Side-chain swaps in a minibinder against a cupin barrel protein

The target was the Cupin 2 conserved barrel domain-containing protein of Mycoplasmopsis columbina, or possibly one domain of it. Its binding site spanned strands and adjoining loops, where tyrosine, leucine and isoleucine lay among basic and small polar residues.

Target sequence: MNREQNVFNKIKNIFSFRWRELNKNKEIFQNVCQNSKFKAELIYSNSVSSDWLTNHDYEYVFLLKGKAYLSDMNNNLILMKKGDILAIEKSGQHKIIKTSRKTIWLAIHFQNKGEIYE

Starting minibinder, 92 residues: MYDAFAEFQRNAGNPPVLEAIADNPNGEEWFDEYMEMYLDDLRAAIEEAEDPEERRQLERLRERVKRQQRRARRRIVRRGRERAREERRRRQ

Folding the sequences together gives this model.
């Protein structure tokens, strides 16, 4: 191995996203990384409210920018702010009540339930 | 016309979302953060409106939402005082 090897692959800066290209109540999904076991995607949301959503897989959602209110079917409300992490169960029904105008999420989906460390 | 609390309730489901927020120990913060999101949407819509009549209608809406916000916040504060009184009685 005589060649200098760059082990780093800088993918993107999520804060360089062009919000003017995203209309109100719309989201843009960008795949970051996936294999047969997991999928990691970025979600950019502009003041979104949704109908009921049902997860196909287990999901861990990291709120990287902005704020969001979510609800489950039992009227359990949760406010997510920058830095919050939410685990959503497989087949869990939830909806987005409202996001802020410039909301960035990292969603990681797994087929098998993981152990949660607090 | 536009009712911020009706929209809030429709999006959050039933029972009334304001009661759920008021029962939360951090209810004032949760309410303020929620209303901030709505008021930010209105501000952006007013700034983007090209039709003067639409802009005026949005400005009137913002003032109604602010009035609704003040009234609802008072209810959340009242609920918090009620919980504090109930907690004191239980300890006595």
């Amino acid at each position: 191995m005589n060649r200098e090897q760059n082990v780093f692959n800088k993918i993107k800066n999520i804060f360089s996203f062009r919000w003017r290209e995203l209309n109100k109540n719309k989201e843009i999904f960008q795949n970051v990384c996936q294999n047969s076991k997991f999928k990691a995607e970025l979600i950019y949301s502009n003041s979104v409210s949704s109908d009921w959503l049902t997860n196909h897989d287990y999901e861990y959602v990291f709120l990287l920018k902005g704020k969001a209110y979510l609800s489950d079917m039992n009227n359990n409300l949760i406010l997510m702010k920058k830095g919050d992490i939410l685990a959503i169960e497989k087949s869990g029904q939830h909806k987005i009540i409202k996001t802020s105008r410039k909301t960035i999420w990292l969603a990681i989906h797994f087929q098998n339930k993981g152990e949660i460390y607090e | 016309m536009y009712d911020a609390f009706a929209e809030f309730q429709r999006n959050a489901g039933n029972p009334p979302v304001l009661e759920a927020i008021a029962d939360n120990p951090n209810g004032e913060e949760w309410f303020d953060e929620y209303m901030e999101m709505y008021l930010d949407d209105l501000r952006a819509a007013i700034e983007e409106a090209e039709d003067p009549e639409e802009r005026r209608q949005l400005e009137r809406l913002r003032e109604r939402v602010k009035r609704q916000q003040r009234r609802a916040r008072r209810r959340i504060v009242r609920r918090g005082r009620e919980r504090a009184r109930e907690e004191r009685r239980r300890r006595q």

All structures and effects on binding were computed rather than measured, each outcome being a judgement of a predicted interface.

The first trial combined p.Ile21Leu, p.Glu36Tyr and p.Met37His. In binder helix 2, Ile21 rested on target Leu77. In helix 3, Glu36 formed a salt bridge with target Lys67, and Met37 lay against target Lys67, Tyr69, Lys98, Thr99 and Ser100. Computationally, this binder bound far less favorably than the starting design. It could not be placed reliably. A rigid, polar histidine may have fitted poorly where flexible methionine had reached, though no swap was tested alone.

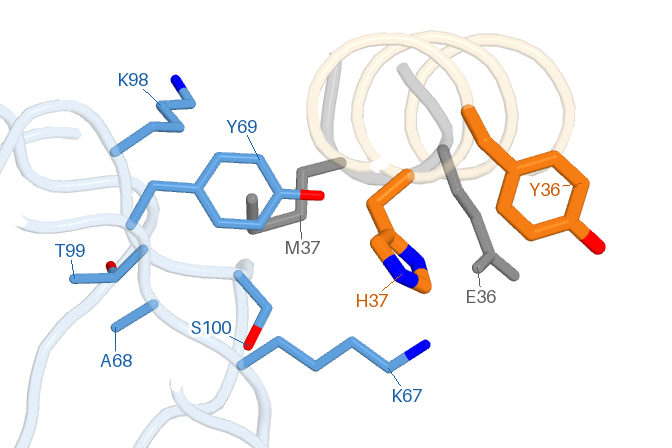
Binder p.Met37His and p.Glu36Tyr near target Lys67, Tyr69 and Lys98, with old side chains gray, new ones orange and target residues blue. Dashes in these pictures mark polar contacts in a single prediction; some don't hold up in repeat predictions, and the text doesn't count them.

The second trial made p.Tyr38Ser in helix 3, where the tyrosine leaned on target Lys98. The binder was now predicted to bind less readily. Its position became uncertain, perhaps because serine was too short to cover the hydrocarbon stretch of the lysine.

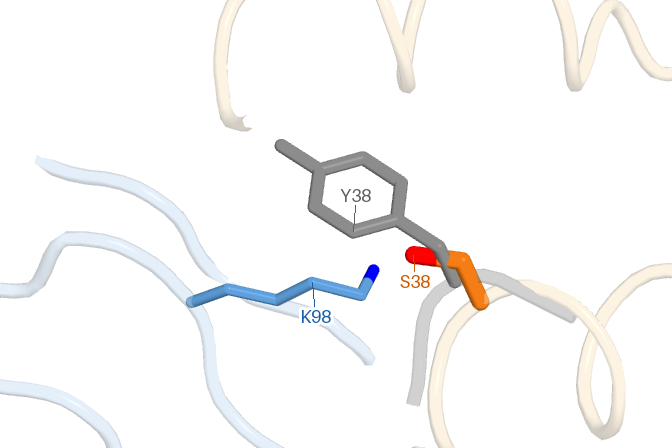
Binder p.Tyr38Ser beside target Lys98.

The third trial joined p.Ala12Gly and p.Asn14Ser, at loop positions without lasting target contact, to p.Tyr34Leu, whose helix 3 tyrosine touched target Tyr69 and Ile97. The variant was predicted to engage the target more strongly than the starting design, and became the best design so far. Binder Leu34 lay against target Tyr69 and Lys98 and made a backbone hydrogen bond with that tyrosine. Binder Gly12 grazed target Ile97, while Ser14 stayed free. Binder Glu33 lost its contact with target Leu79, and Glu36 its bridge to target Lys67. The smaller leucine may have let the helix settle closer, but the loop swaps could have contributed.

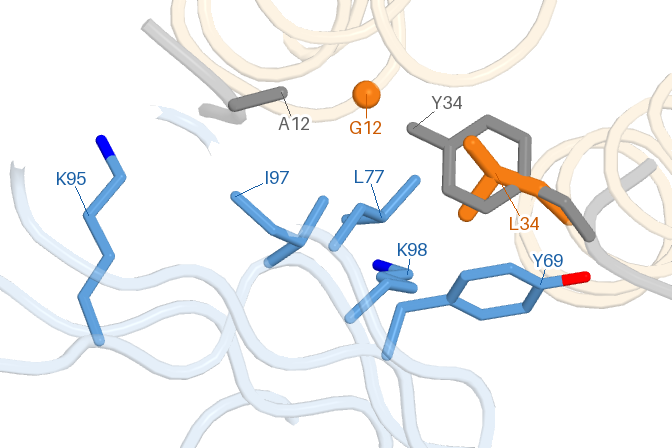
Binder p.Tyr34Leu and p.Ala12Gly near target Tyr69, Ile97 and Lys98.

The fourth trial made p.Asn11Asp in helix 1, where asparagine only brushed target Ser49, Ser50, Lys95 and Ile97. The swap produced tighter predicted binding and was kept. Binder Asp11 formed a hydrogen bond with target Ser49, plausibly because a carboxylate is a stronger acceptor than an amide of similar size.

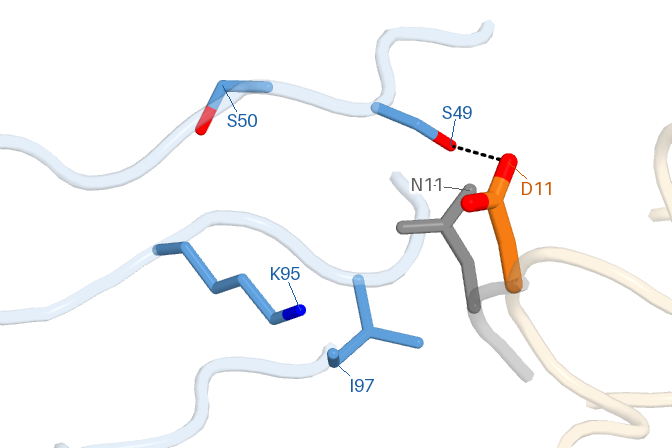
Binder p.Asn11Asp among target Ser49, Ser50, Lys95 and Ile97.

The fifth trial made p.Tyr38Phe, removing the hydroxyl from the ring resting on target Lys98. The swap was computed to be strongly affinity-reducing. Phenylalanine kept that contact, but binder Tyr2 left target Lys24, and binder Glu7 lost its salt bridges to target Lys24 and Lys98. The hydroxyl may therefore have helped organize these neighboring interactions.

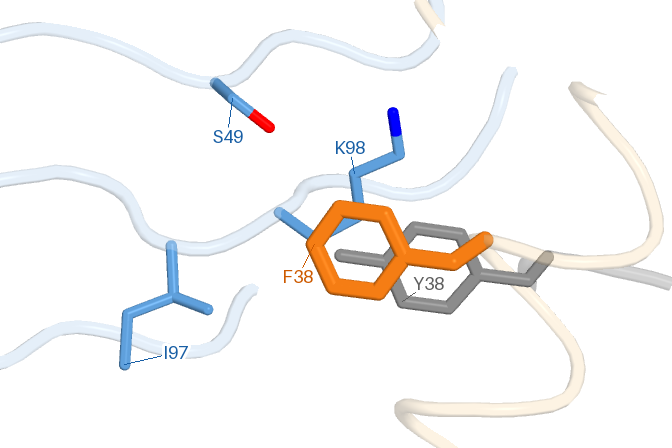
Binder p.Tyr38Phe near target Ser49, Ile97 and Lys98.

The sixth trial combined p.Asp23Asn in helix 2 with p.Leu61Ala and p.Ile76Val in helix 4, all at positions lacking sustained target contact. With these introduced, binding was predicted to improve, and all were carried forward. The new residues also stayed off the target, so the contacts did not explain the gain.

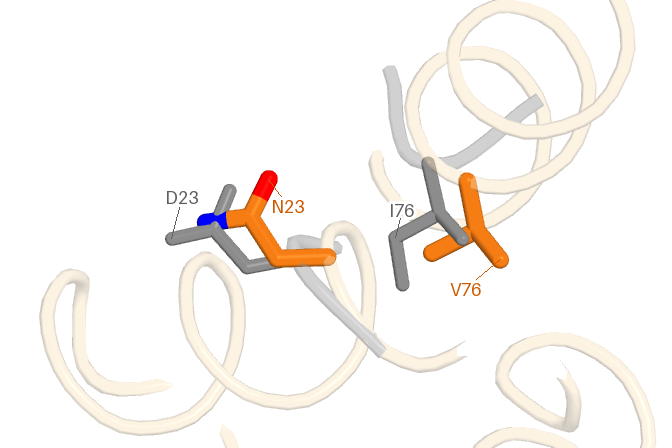
Binder p.Asp23Asn and p.Ile76Val, with no target residue near enough to draw.

The seventh trial made p.Glu7Arg, p.Glu33Asp and p.Tyr38Gln. Binder Glu7, in helix 1, bridged target Lys24 and Lys98, Glu33 paired with target Lys67, and Tyr38 covered target Lys98. Computationally, this binder bound far less favorably than the best design so far. Its Arg7 and Gln38 disengaged, although Asp33 kept its bridge and hydrogen-bonded to target Tyr69. The binder shifted, bringing Ala20 onto target Asn75 but losing its backbone bonds to target Tyr69 and its bridge to target Lys81. Charge reversal beside lysines and loss of the ring were both plausible causes.

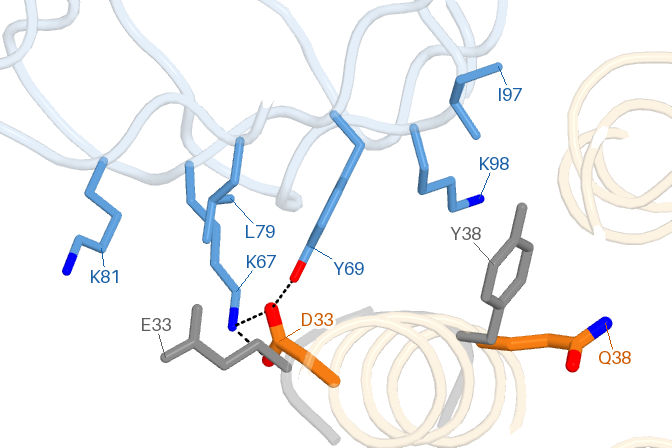
Binder p.Glu33Asp and p.Tyr38Gln near target Lys67, Tyr69 and Lys98.

The eighth trial combined p.Ile21Val, p.Tyr38Phe and p.Asp40Asn. The old isoleucine and tyrosine touched target Leu77 and Lys98 respectively, while the helix 3 aspartate formed a salt bridge with target Arg101. The binder was now expected to bind much less readily. Its Val21 and Phe38 kept their partners, but Asn40 let go. Binder Ala20 left target Leu77, and Leu34 reached target Ile97 while losing its backbone bond to target Tyr69. Since p.Tyr38Phe had been costly alone, the other swaps need not have been responsible.

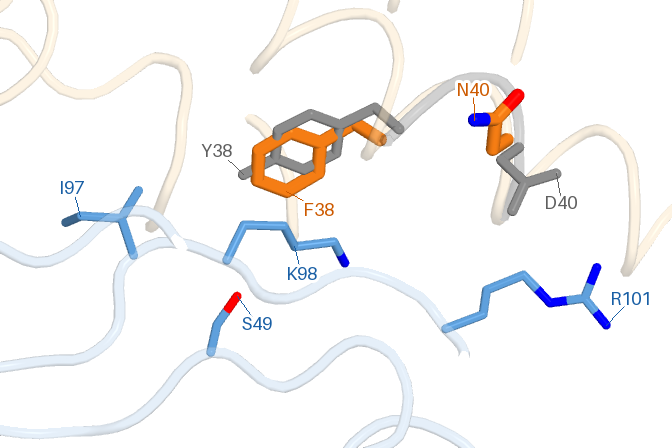
Binder p.Tyr38Phe and p.Asp40Asn near target Lys98 and Arg101.

The ninth trial made p.Asp40Arg, reversing the charge paired with target Arg101. The variant was predicted to engage the target less strongly than the best design so far. Binder Arg40 found no stable partner, and Met37 slipped off target Thr99. Neither asparagine nor arginine had held the target arginine, suggesting that this contact depended on negative charge.

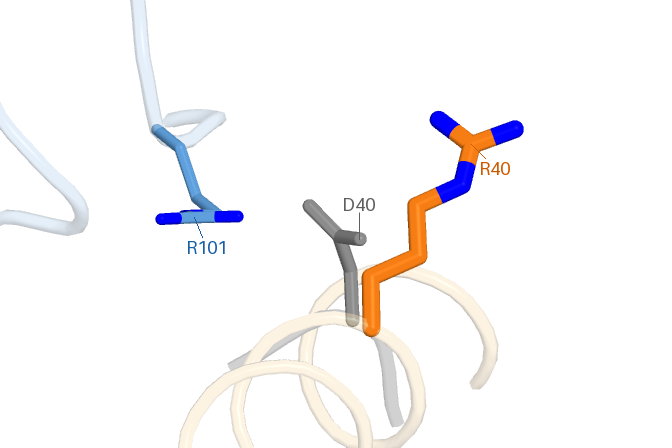
Binder p.Asp40Arg beside target Arg101.

The tenth trial made p.Asp11Lys, p.Gly12Ile and p.Leu34Gln. Binder Asp11 bonded to target Ser49, Gly12 skimmed target Ile97, and Leu34 sat against target Tyr69 and Lys98. Together the swaps produced far looser predicted binding. No dependable arrangement emerged. Losing a hydrogen-bond acceptor, crowding the loop or making a packed position polar could each have mattered.

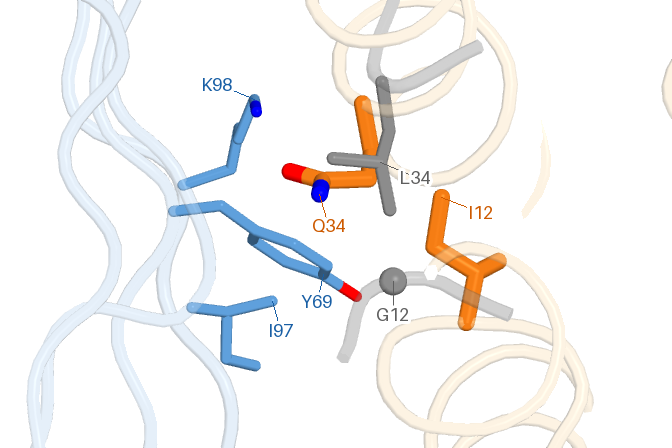
Binder p.Leu34Gln and p.Gly12Ile near target Tyr69, Ile97 and Lys98.

The eleventh trial made p.Glu7Gln, neutralizing the side chain that bridged target Lys24 and Lys98. The prediction classed it as strongly affinity-reducing. Binder Gln7 merely grazed target Ser49 and Lys98. Because glutamine nearly matches glutamate in shape, the charge was probably what held the lysines.

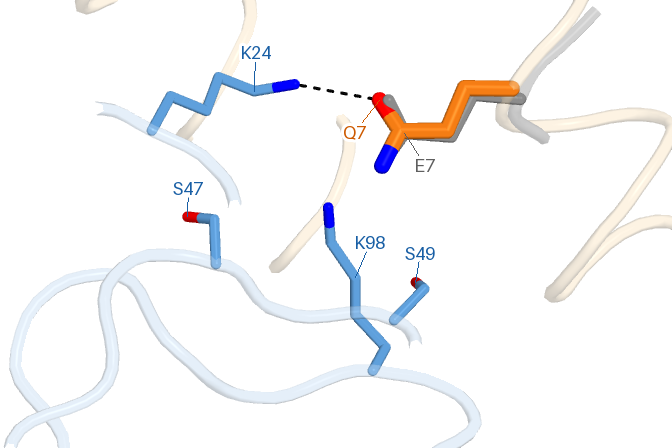
Binder p.Glu7Gln near target Lys24, Ser49 and Lys98.

The twelfth trial made p.Gln57Glu at a helix 4 position with no regular target partner. With this swap, binding was predicted to stay about the same, and it was not retained. The glutamate also remained unpaired, suggesting that extra negative charge did little away from the interface.

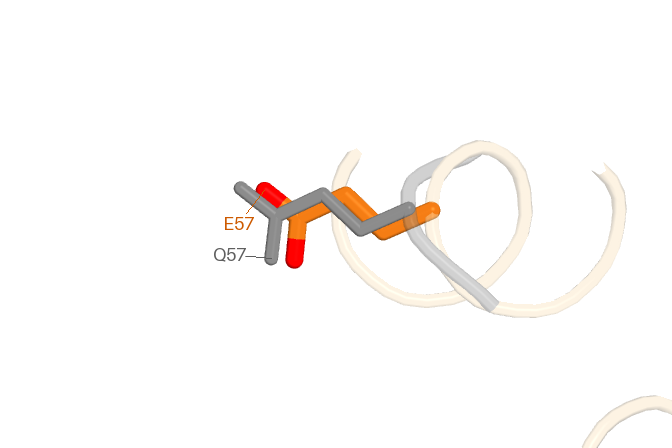
Binder p.Gln57Glu, with no target residue within drawing range.

The thirteenth trial made p.Met37Leu, p.Asp41Trp and p.Ala44Glu along helix 3. Binder Met37 reached from target Lys67 across to Ser100, and Ala44 touched target Arg101. Binder Asp41 touched target Lys24, hydrogen-bonded to target Ser47 and bridged to target Lys98. Computationally, the variant compared very unfavorably with the best design so far. Its placement was unresolved. Bulky tryptophan seemed ill suited to the aspartate's polar surroundings, although its effect could not be separated from the others.

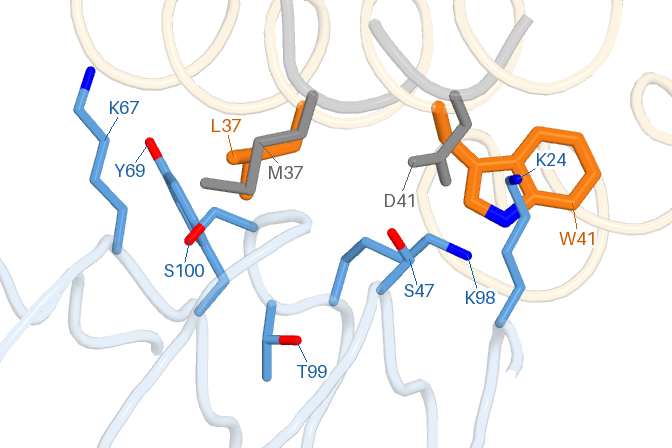
Binder p.Met37Leu and p.Asp41Trp near target Lys24, Ser47, Tyr69 and Lys98.

The fourteenth trial combined p.Pro16Thr, p.Leu34Phe and p.Met37Trp. Binder Pro16, in helix 2, brushed target Asn75, while Leu34 and Met37 shared target Tyr69 and Lys98. The binder was now predicted to bind far less readily. No trustworthy complex formed in the model. The larger rings may have overcrowded helix 3's contact face, or removing proline may have loosened helix 2.

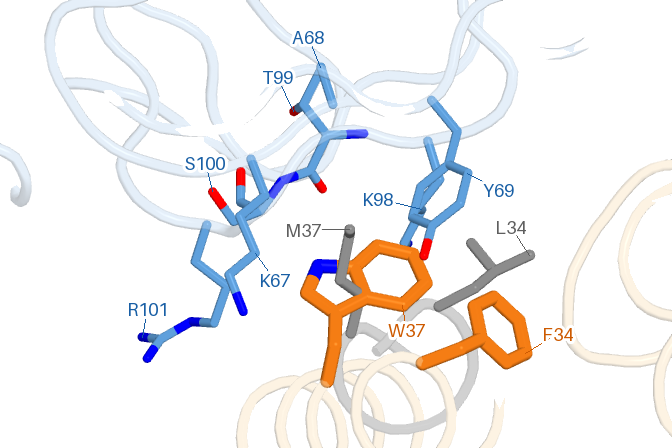
Binder p.Met37Trp and p.Leu34Phe, overlaid on the earlier design's pose, near target Lys67, Tyr69 and Lys98.

The fifteenth trial made p.Met1Pro and p.Asn24Gln in loops and p.Gln68Ala in helix 4, none at a position consistently touching the target. The variant was predicted to engage more strongly and became the best design so far. Binder Gln24 just reached target Leu77, and binder Pro16 gained a backbone hydrogen bond to target Asn75. Better seating of helix 2 was a possible reason, though no single swap could be credited.

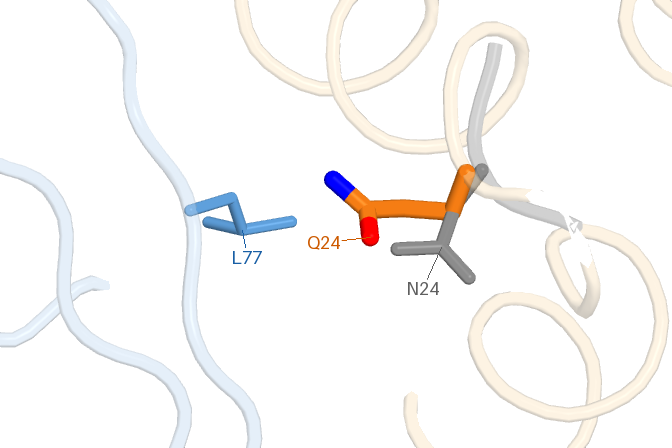
Binder p.Asn24Gln beside target Leu77.

The sixteenth trial made p.Glu7Asp, p.Asp40Ser and p.Asp41Arg. Binder Glu7 and Asp41 both met target Lys24 and Lys98, while Asp40 paired with target Arg101. The swaps produced much looser modelled binding. Binder Asp7 only skimmed target Lys98, Ser40 grazed target Lys24, and Arg41 put positive charge beside target Lys98. Binder Asp11 traded target Ser49 for a bridge to target Lys95, and binder Tyr2's packing and Pro16's backbone bond disappeared. Shorter reach, lost charge and repulsion may all have contributed.

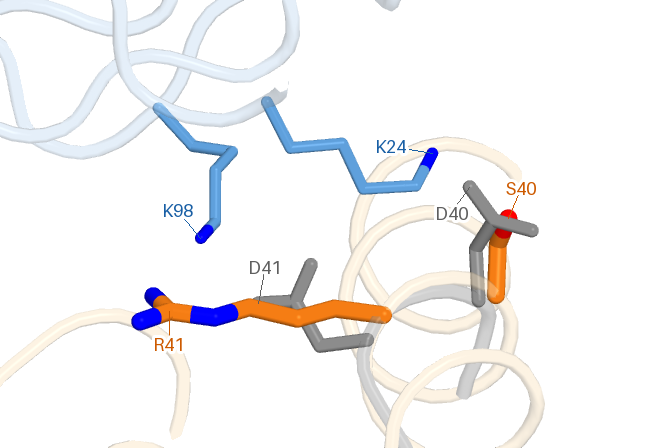
Binder p.Asp41Arg and p.Asp40Ser near target Lys24 and Lys98, with the old binder overlaid on the new pose.

The seventeenth trial combined p.Glu7Gln, p.Leu34Val and p.Asp40Phe. The old acids bridged to target Lys24, Lys98 and Arg101, and the leucine rested on target Tyr69 and Lys98. The set was computed to be sharply affinity-reducing. The binder could not be positioned with confidence. Neutralizing its Glu7 had already been costly alone and might have sufficed.

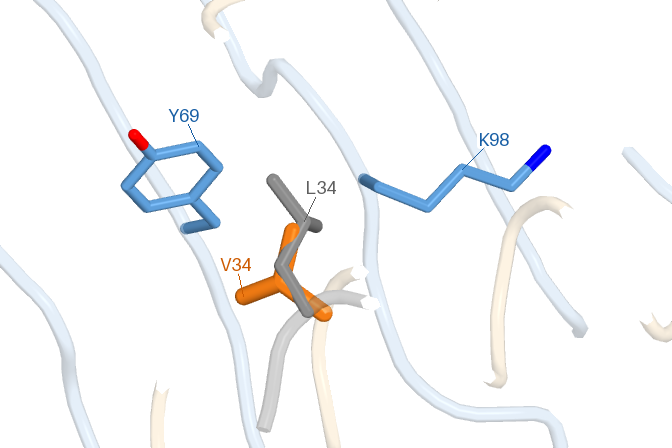
Binder p.Leu34Val near target Tyr69 and Lys98.

The eighteenth trial made p.Asp11Asn, p.Glu29Lys and p.Asp41Glu. Binder Asp11 bonded to target Ser49, Glu29 in helix 3 bridged to target Lys81, and Asp41 met target Lys24, Ser47 and Lys98. With these swaps, binding was expected to weaken greatly. Binder Asn11 lost its hydrogen bond, Lys29 disengaged, and Glu41 kept its bridge but only packed against target Ser47. Binder Glu7 traded target Lys24 for Ser49, and binder Arg43 approached the like-charged target Arg101. Binder Pro16 lost its backbone bond, and Leu34 left target Lys98. The lost polar pairings probably mattered, and the longer acid may have displaced its neighbors.

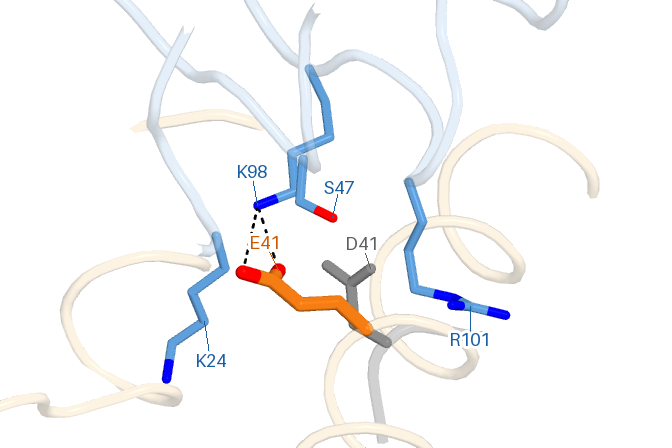
Binder p.Asp41Glu among target Lys24, Ser47, Lys98 and Arg101.

The nineteenth trial made p.Tyr2Ala, p.Val17Leu and p.Asp41Leu. Binder Tyr2, in a loop, rested on target Lys24, Val17 in helix 2 touched target Ile97, and Asp41 met target Lys24, Ser47 and Lys98. Computationally, this binder bound far less favorably than the best design so far. Its docking was uncertain. Leucine could supply neither the aspartate's salt bridge nor its hydrogen bond, a plausible cause alongside altered packing at the other positions.

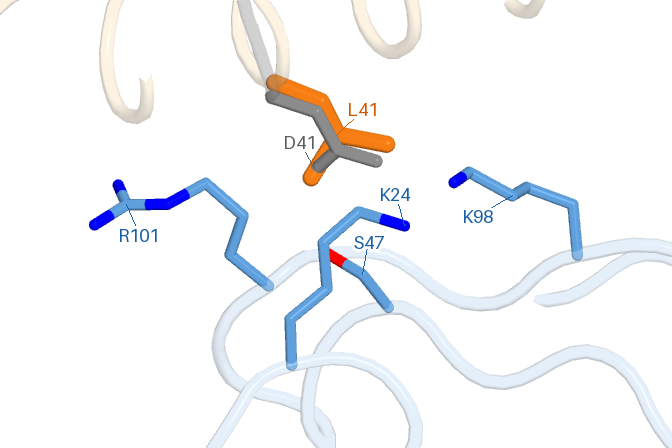
Binder p.Asp41Leu, overlaid on the earlier design's pose, near target Lys24, Ser47 and Lys98.

The best design overall came from the fifteenth trial and was predicted to bind far better than the start. It carried p.Met1Pro, p.Asn11Asp, p.Ala12Gly, p.Asn14Ser, p.Asp23Asn, p.Asn24Gln, p.Tyr34Leu, p.Leu61Ala, p.Gln68Ala and p.Ile76Val, and its interface was modelled with confidence.

Final sequence: PYDAFAEFQRDGGSPPVLEAIANQPNGEEWFDELMEMYLDDLRAAIEEAEDPEERRQLERARERVKRAQRRARRRVVRRGRERAREERRRRQ

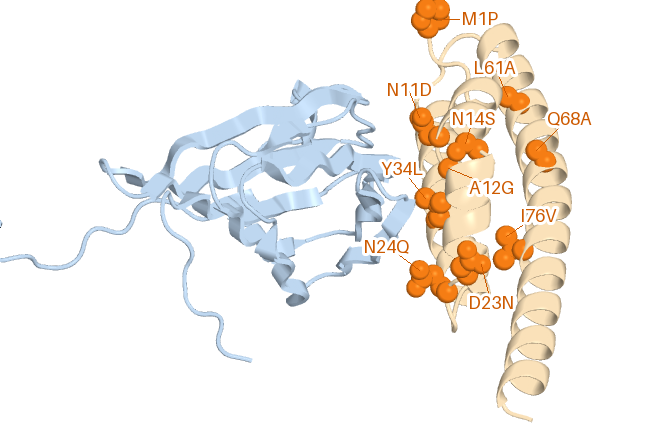
The final complex, with the target pale blue, the binder pale orange and side chains differing from the start as orange spheres.

The predictions favored a binder that packed against the strands and met the surrounding basic and polar residues with acids. Binder Glu7 bridged target Lys24 and Lys98, Asp11 bonded to target Ser49, and Asp40 paired with target Arg101, each supported by a single swap. Evidence for binder Asp41 at target Ser47 and Lys98, and for Glu29 and Glu33 at target Lys81 and Lys67, came only from combined swaps.

For packing, the predictions favored binder Tyr38, hydroxyl included, on target Lys98 and, less certainly, nonpolar, nonaromatic Leu34 and Met37 against target Tyr69 and Lys98. Binder Trp30, never varied, covered target Tyr69 and Leu77 through Leu79, while binder Val17, Ala20 and Ile21 supplied compact nonpolar contacts to target Ile97 and Leu77. The predictions disfavored designs that neutralized or reversed the interface acids, replaced binder Tyr38, or put polar or bulky aromatic side chains at binder positions 34 and 37.